# Editing an antibody Fv against an excisionase family protein

The target was an excisionase family DNA-binding protein from Agathobaculum: MKTQITITNSTTLNDLPDVLTVATLAAYLHTTRQNICKMLIAGEIRSVKVGRSYRVPKVFLQEFLKGSSQQPA

The starting Fv, numbered sequentially along each chain, was: VH: QVQLQESGAEVMKPGASVKISCKATGYNVKDYFMEWVKQRPGHGLEWIGEIHIGFGMEYYNEKFKGKATFTADTSSNTAYMQLSSLTSEDSAVYYCAREENANYYWGQGTTLTVSS VL: DIELTQSPATLSVTPGDSVSLSCRASQSVLRVLHWYQQKSHESPRLLIKYASTLASGIPSRFSGSGSGTDFTLSINSVETEDFGMYFCQQGLDSNYTFGGGTKLEIK

Modelled complex:
Amino acid sequence: MKTQITITNSTTLNDLPDVLTVATLAAYLHTTRQNICKMLIAGEIRSVKVGRSYRVPKVFLQEFLKGSSQQPA
Amino acid sequence: QVQLQESGAEVMKPGASVKISCKATGYNVKDYFMEWVKQRPGHGLEWIGEIHIGFGMEYYNEKFKGKATFTADTSSNTAYMQLSSLTSEDSAVYYCAREENANYYWGQGTTLTVSS
Amino acid sequence: DIELTQSPATLSVTPGDSVSLSCRASQSVLRVLHWYQQKSHESPRLLIKYASTLASGIPSRFSGSGSGTDFTLSINSVETEDFGMYFCQQGLDSNYTFGGGTKLEIK
Repeated sequence: MKTQITITNSTTLNDLPDVLTVATLAAYLHTTRQNICKMLIAGEIRSVKVGRSYRVPKVFLQEFLKGSSQQPA
Repeated sequence: QVQLQESGAEVMKPGASVKISCKATGYNVKDYFMEWVKQRPGHGLEWIGEIHIGFGMEYYNEKFKGKATFTADTSSNTAYMQLSSLTSEDSAVYYCAREENANYYWGQGTTLTVSS
Repeated sequence: DIELTQSPATLSVTPGDSVSLSCRASQSVLRVLHWYQQKSHESPRLLIKYASTLASGIPSRFSGSGSGTDFTLSINSVETEDFGMYFCQQGLDSNYTFGGGTKLEIK
């Protein structure tokens, strides 16, 4: 992990689109596309798999960031 | 030393299918995303999609779903893109490219001409 | 799809001039915007990744800036090998898109 990808301090969840790409997740979480792919396959970030592609609604990133199984009523 | 070598130019008739190859040297094709890009004069560059063989992931631009299909042969270290039901709109230069953290290594391009 | 609008379409300059090329996105792409150079009959070459990071092997006369919707590629003291097409590309949306390009040509 030698590549630094920095999202500015002003970047928030509100700045993100409703459905996220692997590149966007990597930039937001300060990690690589490779690591994001591993996390999606392992289910560490919840996703919707359509055929061979993973789709990550922003609400699933919010779940990951909270680190809990709590869900809004 | 990463190098991508694409197959040679193709001249095809409408309705045919074509398979463009992209042979990788200097790395294992299964370990990185392979991007596919279309370039037509006057239309600029269009992203077709990408495949990561090792992770079993594919992503297609909606415009190219049903038109393009990605495969690979890990024993020959070669990625492929098949284009089906060719029309004159498919006449273009097609690139493969390896992506790693926005670093791209591009093939030399394959010119496809579709004419009646 | 996120539309990228590049301006100007053509920029005529003399070697030694400093120039700026604009790319505007129809909605925020954060910093997930990349710049490519393409010369006649060649494949694209990555210049700048993630708005401002210089790609490996690219001369320091190239630089990038911006975030959100407005991005700039700058070339300090254009050299003769710099003439050609320049494209921006966004990778935030699942359907990656390219700008229409700016042609940098000799005056």

All structures and binding effects here are model predictions, so experiments might show otherwise.

## Heavy-chain E58F

According to the structural model, E58F decreased binding. In CDR-H2, E58 had held target R52 through a salt bridge, packing and a backbone hydrogen bond. The mutant could not be placed reliably, plausibly because phenylalanine cannot pair charges with arginine. The starting Fv remained the parent sequence.

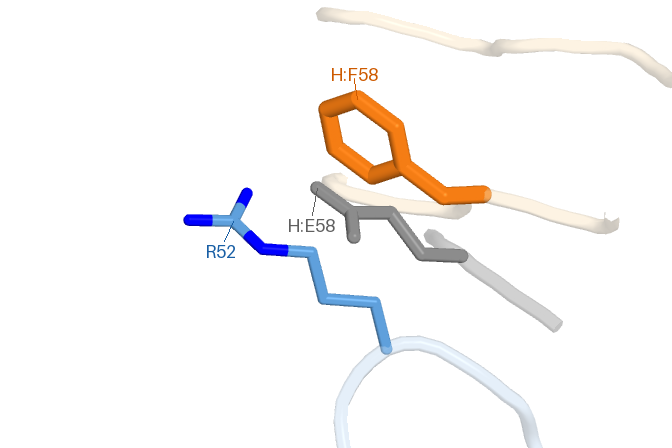
Heavy-chain E58F beside target R52, with the old side chain gray, the new one orange and target residues blue. Each close-up shows one of several predicted models, with close polar atoms joined by dashes; some don't hold up in repeat predictions, and the text doesn't count them.

## Heavy-chain D31N/F33M and light-chain L92G/Y96I

This mutant's predicted classification was strongly affinity-reducing. Heavy-chain D31 had made a backbone hydrogen bond to target Q34, and F33 had rested against target R33 and C37. Light-chain L92 had engaged target P17, T21 and T24, while Y96 grazed A23 and R33. No dependable pose emerged, and no single edit could be blamed.

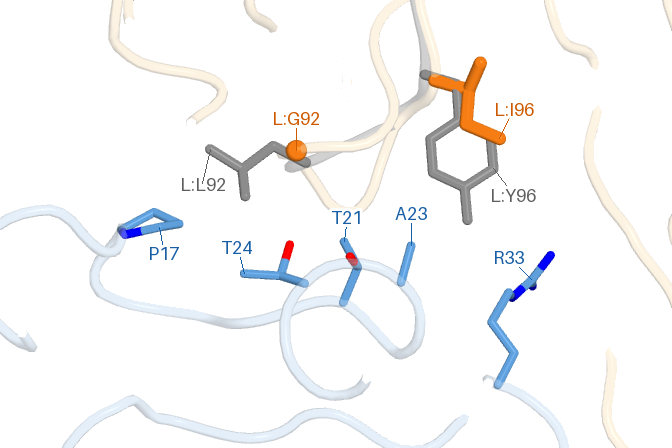
Light-chain L92G/Y96I laid onto the earlier pose, near target P17, T21, A23, T24 and R33.

## Heavy-chain F55P/Y59F

Checked in silico, F55P/Y59F looked like a major downgrade. F55 had covered target Q34, C37, K38 and I41, and Y59 had hydrogen-bonded to the target Y54 backbone. Proline removed a broad ring, and phenylalanine a hydroxyl. Either might explain the uncertain pose.

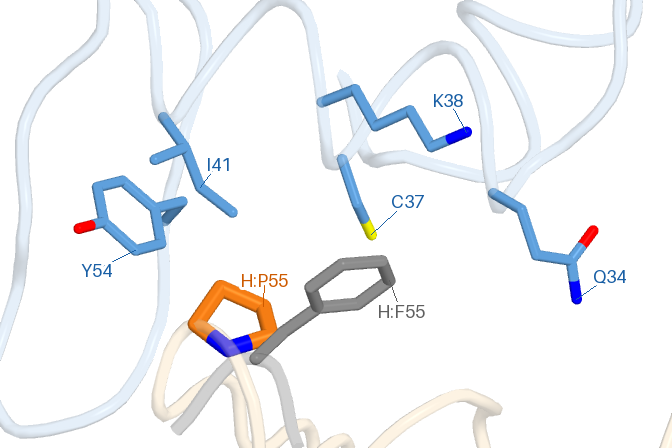
Heavy-chain F55P with target Q34, C37, K38, I41 and Y54.

## Heavy-chain G56D and light-chain S94Q

The model's guess was that this pair strengthened binding. G56 had only brushed target R52, whereas aspartate formed a salt bridge with it. In CDR-L3, the longer Q94 settled against target T21, which serine had hardly reached. Either could have helped, although light-chain L30 lost its packing with target D15. This mutant became the parent sequence.

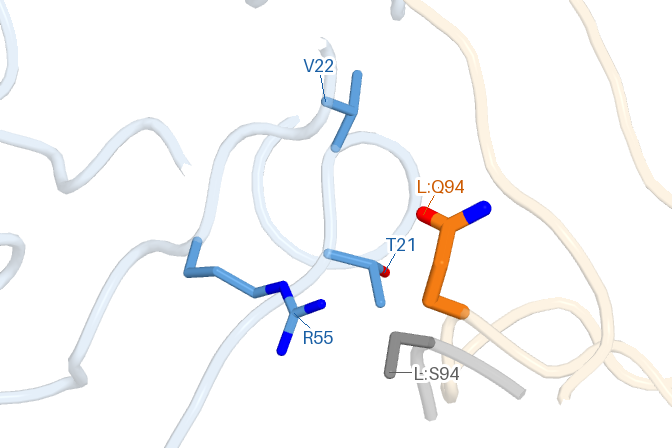
Light-chain S94Q with target T21, V22 and R55.

## Heavy-chain F33Y/D56N

This mutant's predicted affinity sank below that of the parent sequence. Y33 kept phenylalanine's contacts with target R33 and C37, but N56 traded the salt bridge to target R52 for a hydrogen bond, probably a poorer match for a charged partner. Heavy-chain Y59 also let go of target S53 and Y54.

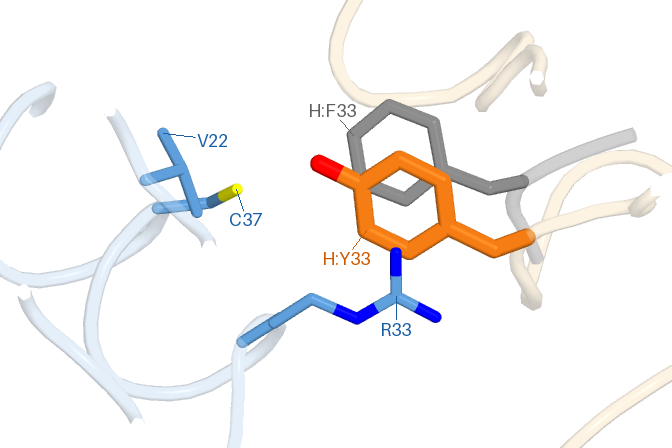
Heavy-chain F33Y with target V22, R33 and C37.

## Light-chain L30H

According to the model, L30H decreased binding. In CDR-L1, leucine had skimmed target T11, D15 and L16, while histidine skimmed only D15. Light-chain Q94 gained packing with target A23, so the contacts gave no clear explanation.

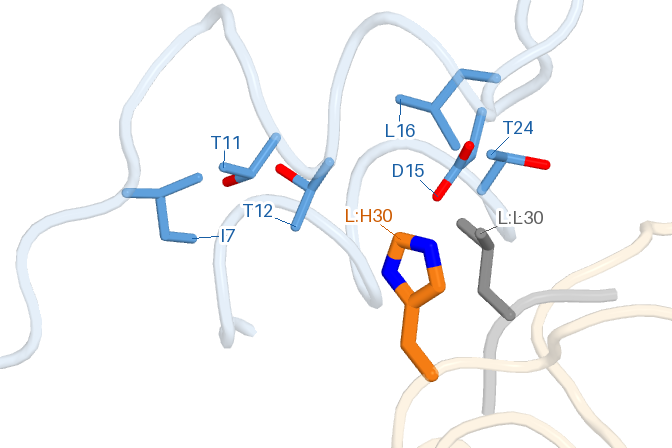
Light-chain L30H near target T11, D15 and L16.

## Heavy-chain Y59W

The predicted classification of Y59W was affinity-enhancing. Tyrosine had touched target S53 and hydrogen-bonded to the Y54 backbone. Tryptophan gave up that bond but spread across target T21, S53 and R55, suggesting that a wider ring suited this surface.

Heavy-chain D56 also gained a backbone hydrogen bond to target K49, and heavy-chain K65 no longer sat near the like-charged target R55, though heavy-chain M57 lost contact with target I41. Y59W joined the parent sequence.

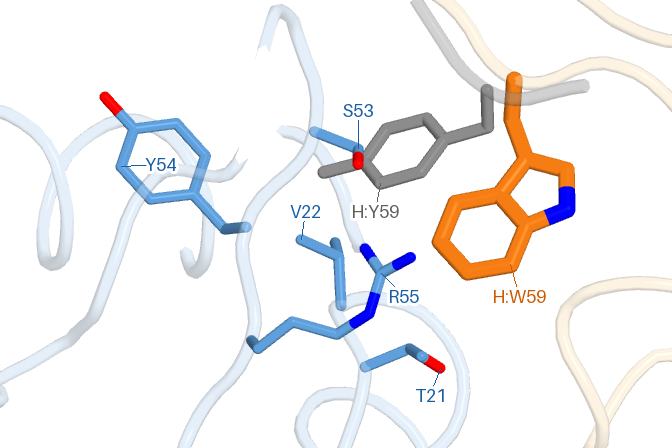
Heavy-chain Y59W with target T21, S53, Y54 and R55.

## Heavy-chain W59Y/E99D/N101D and light-chain Q94S

In silico, this combination looked like a downgrade. Y59 returned to its narrower footprint, and heavy-chain D56 lost its bonds to target K49. In CDR-H3, D99 kept the salt bridge to target R33, while D101 left target T32. S94 still met target T21. Undoing the tryptophan probably contributed.

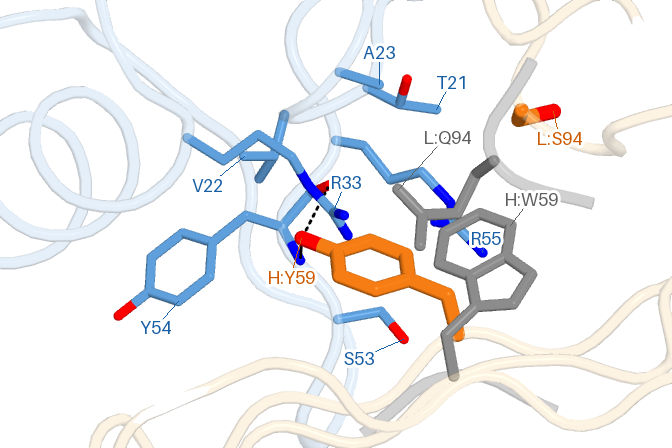
Heavy-chain W59Y and light-chain Q94S with target T21, S53, Y54 and R55.

## Heavy-chain E50K and light-chain R31Y

The model's guess was that this pair greatly weakened binding, and it found no convincing pose. E50 had formed a salt bridge with target R33, whereas light-chain R31 had no stable contact. Putting a positive lysine beside the target arginine was therefore the likelier cause.

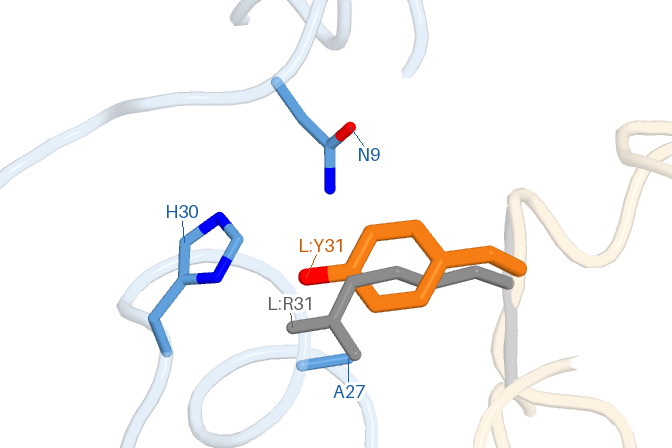
Light-chain R31Y laid onto the earlier pose, near target N9, A27 and H30.

## Heavy-chain M57L/N101D and light-chain L30Y/R31K

Predicted affinity fell below that of the parent sequence, and the pose shifted. Branched L57 lost flexible methionine's contacts with target C37 and Y54, and D101 left target T32. Y30 only grazed target T11, where leucine had packed, while K31, like arginine, found no lasting partner. The lost packing may have accounted for the decline.

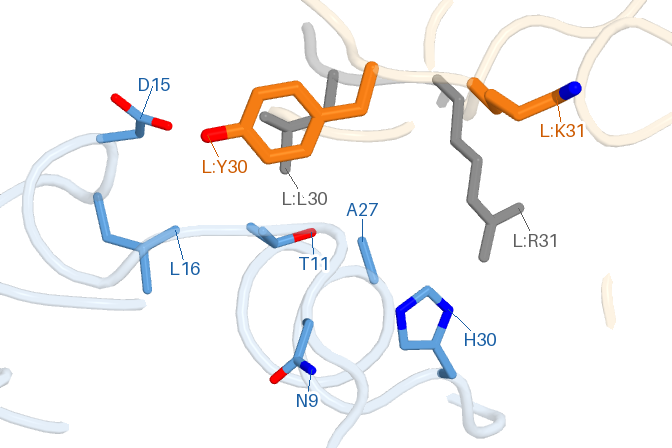
Light-chain L30Y/R31K near target N9, T11, L16 and A27.

## Heavy-chain N101D

According to the model, N101D alone left binding essentially unaffected. Similarly shaped asparagine and aspartate both lay against target T32, so this edit by itself was unlikely to explain the earlier declines. It was not adopted at this step.

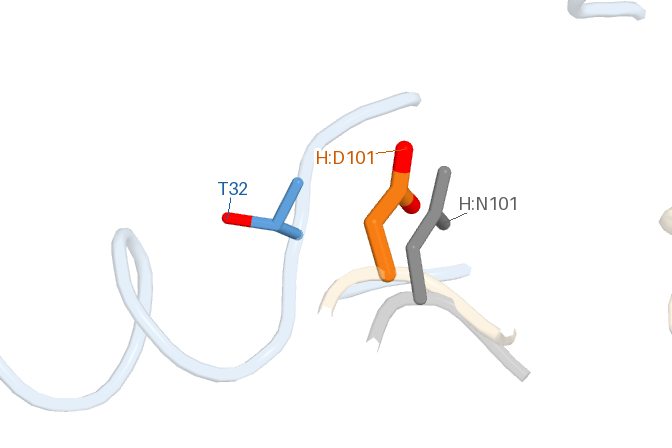
Heavy-chain N101D beside target T32.

## Light-chain G91Q

G91Q was classified by the model as affinity-reducing. Both residues made only glancing contact with target A23, leaving the result unexplained. Perhaps CDR-L3 needed glycine's flexibility or small size.

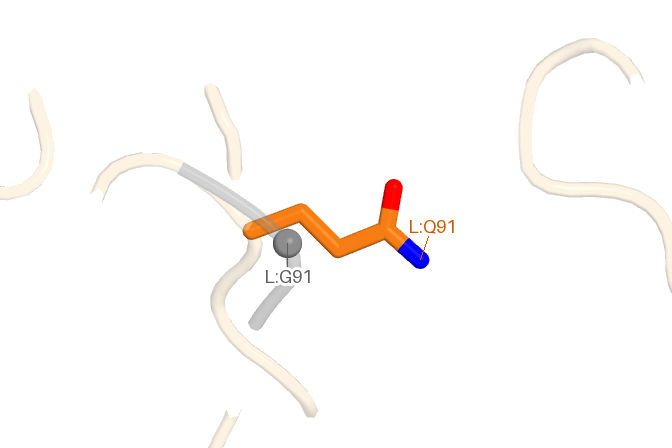
Light-chain G91Q, with no target residue close enough to draw.

## Heavy-chain F33Y/F55L

Checked in silico, F33Y/F55L looked like a severe downgrade. Y33 kept target R33 but lost C37. The smaller L55 retained only target C37, giving up Q34, K38 and I41, which suggested that this helix face needed a broader side chain. Heavy-chain D56 also lost its backbone bond to target K49.

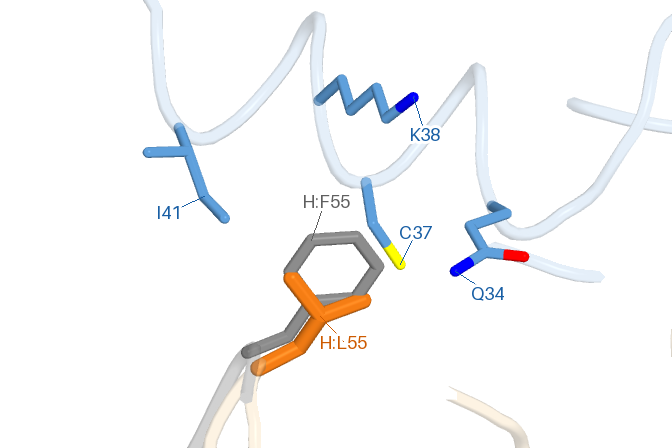
Heavy-chain F55L with target Q34, C37, K38 and I41.

## Heavy-chain N101D and light-chain A55L/L92Y/Y96F

The model's guess was that these edits strengthened binding. Y92 kept leucine's hold on target T24, added a hydrogen bond between their backbones, and reached target L16 and A27, nonpolar partners suited to a ring. F96 stayed against target A23 and exchanged a hydrogen bond to R33 for packing. D101 remained on target T32, and light-chain residue 55 stayed uninvolved.

Light-chain L30 and Q94 gained contacts with target A27 and A23, respectively, while heavy-chain H52 lost a hydrogen bond to target Q34. The CDR-L3 edits were the likeliest contributors, though neither was tested alone. All four entered the parent sequence.

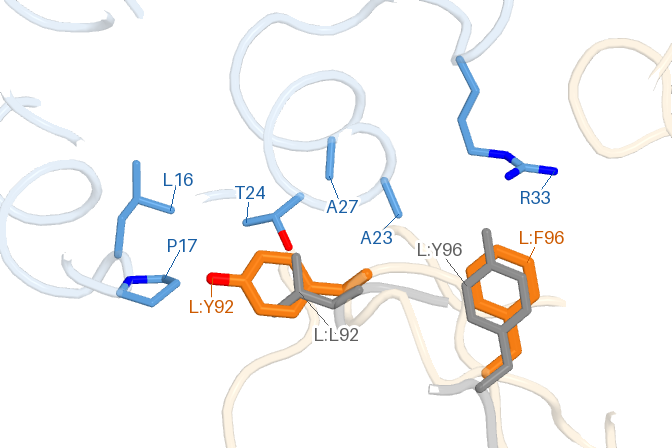
Light-chain L92Y/Y96F with target L16, A23, T24, A27 and R33.

## Heavy-chain E35I and light-chain R31L/G91L/D93G

This mutant's predicted affinity dropped below that of the parent sequence. Nonpolar I35 lost glutamate's salt bridge to target R33, a plausible cost. L91 gained packing with target A23 and a backbone hydrogen bond to T21, while L31 and G93 stayed marginal. The pose shifted, separating heavy-chain D56 from target K49 and W59 from target T21.

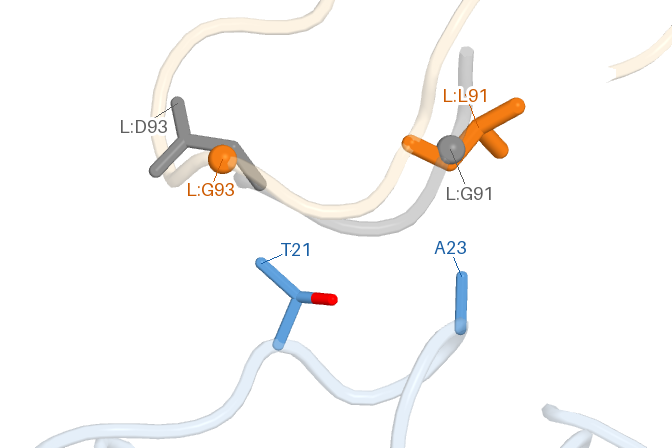
Light-chain G91L/D93G near target T21 and A23, with the old binder laid onto the new pose.

## Heavy-chain N28S

According to the model, N28S left binding about the same. Neither residue at this CDR-H1 position held on to the target, and the edit was not kept.

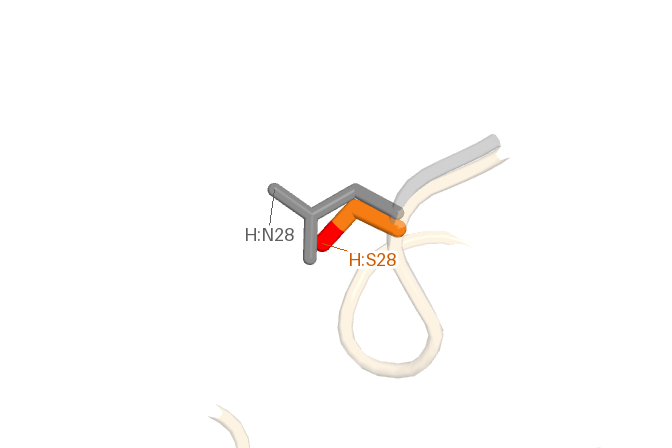
Heavy-chain N28S, with no target residue near enough to draw.

## Heavy-chain E35Q/F55W and light-chain Y92L/D93K

The predicted classification was strongly affinity-reducing, with no trustworthy pose. Q35 removed a charge that had paired with target R33, W55 enlarged the ring that had covered target Q34, C37, K38 and I41, and L92 removed the ring reaching target L16 and A27. K93 reversed a charge near target A23 and T24. Their effects could not be separated.

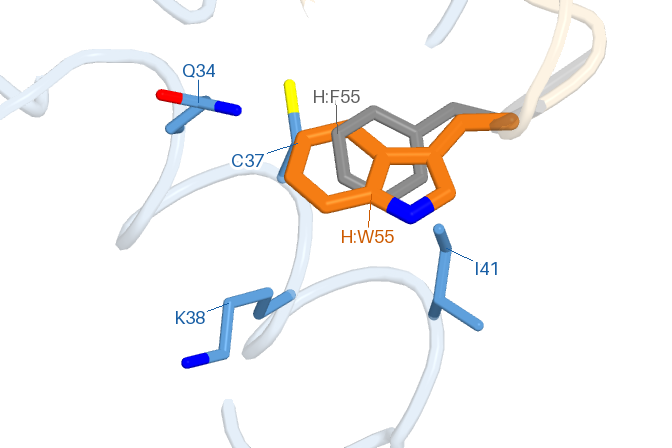
Heavy-chain F55W with target Q34, C37, K38 and I41.

## What the predictions favored

The best design combined heavy-chain G56D/Y59W/N101D with light-chain A55L/L92Y/S94Q/Y96F and was predicted to bind far better than the starting Fv: VH: QVQLQESGAEVMKPGASVKISCKATGYNVKDYFMEWVKQRPGHGLEWIGEIHIGFDMEWYNEKFKGKATFTADTSSNTAYMQLSSLTSEDSAVYYCAREEDANYYWGQGTTLTVSS VL: DIELTQSPATLSVTPGDSVSLSCRASQSVLRVLHWYQQKSHESPRLLIKYASTLLSGIPSRFSGSGSGTDFTLSINSVETEDFGMYFCQQGYDQNFTFGGGTKLEIK

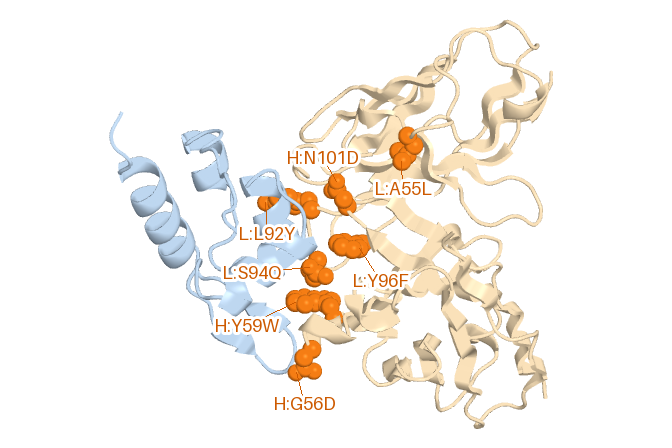
The final complex, with the target pale blue, the binder pale orange and the changed side chains as orange spheres.

The predictions favored acidic side chains facing the target's basic residues: heavy-chain E35, E50 and E99 around target R33, D56 beside K49 and R52, and E58 against R52. They also favored broad packing, with heavy-chain F33, F55 and M57 around target C37, and W59 across target T21, S53 and R55. Light-chain Y92, Q94 and F96 covered the target helix bearing A23, T24 and A27.

The edits to avoid, by these predictions, were those that neutralized or reversed the acids, replaced heavy-chain F55, or altered light-chain L30 or G91. Much of that evidence came from combined edits. The clearest single lessons were to keep glutamate at heavy-chain 58 and to prefer tryptophan over tyrosine at heavy-chain 59.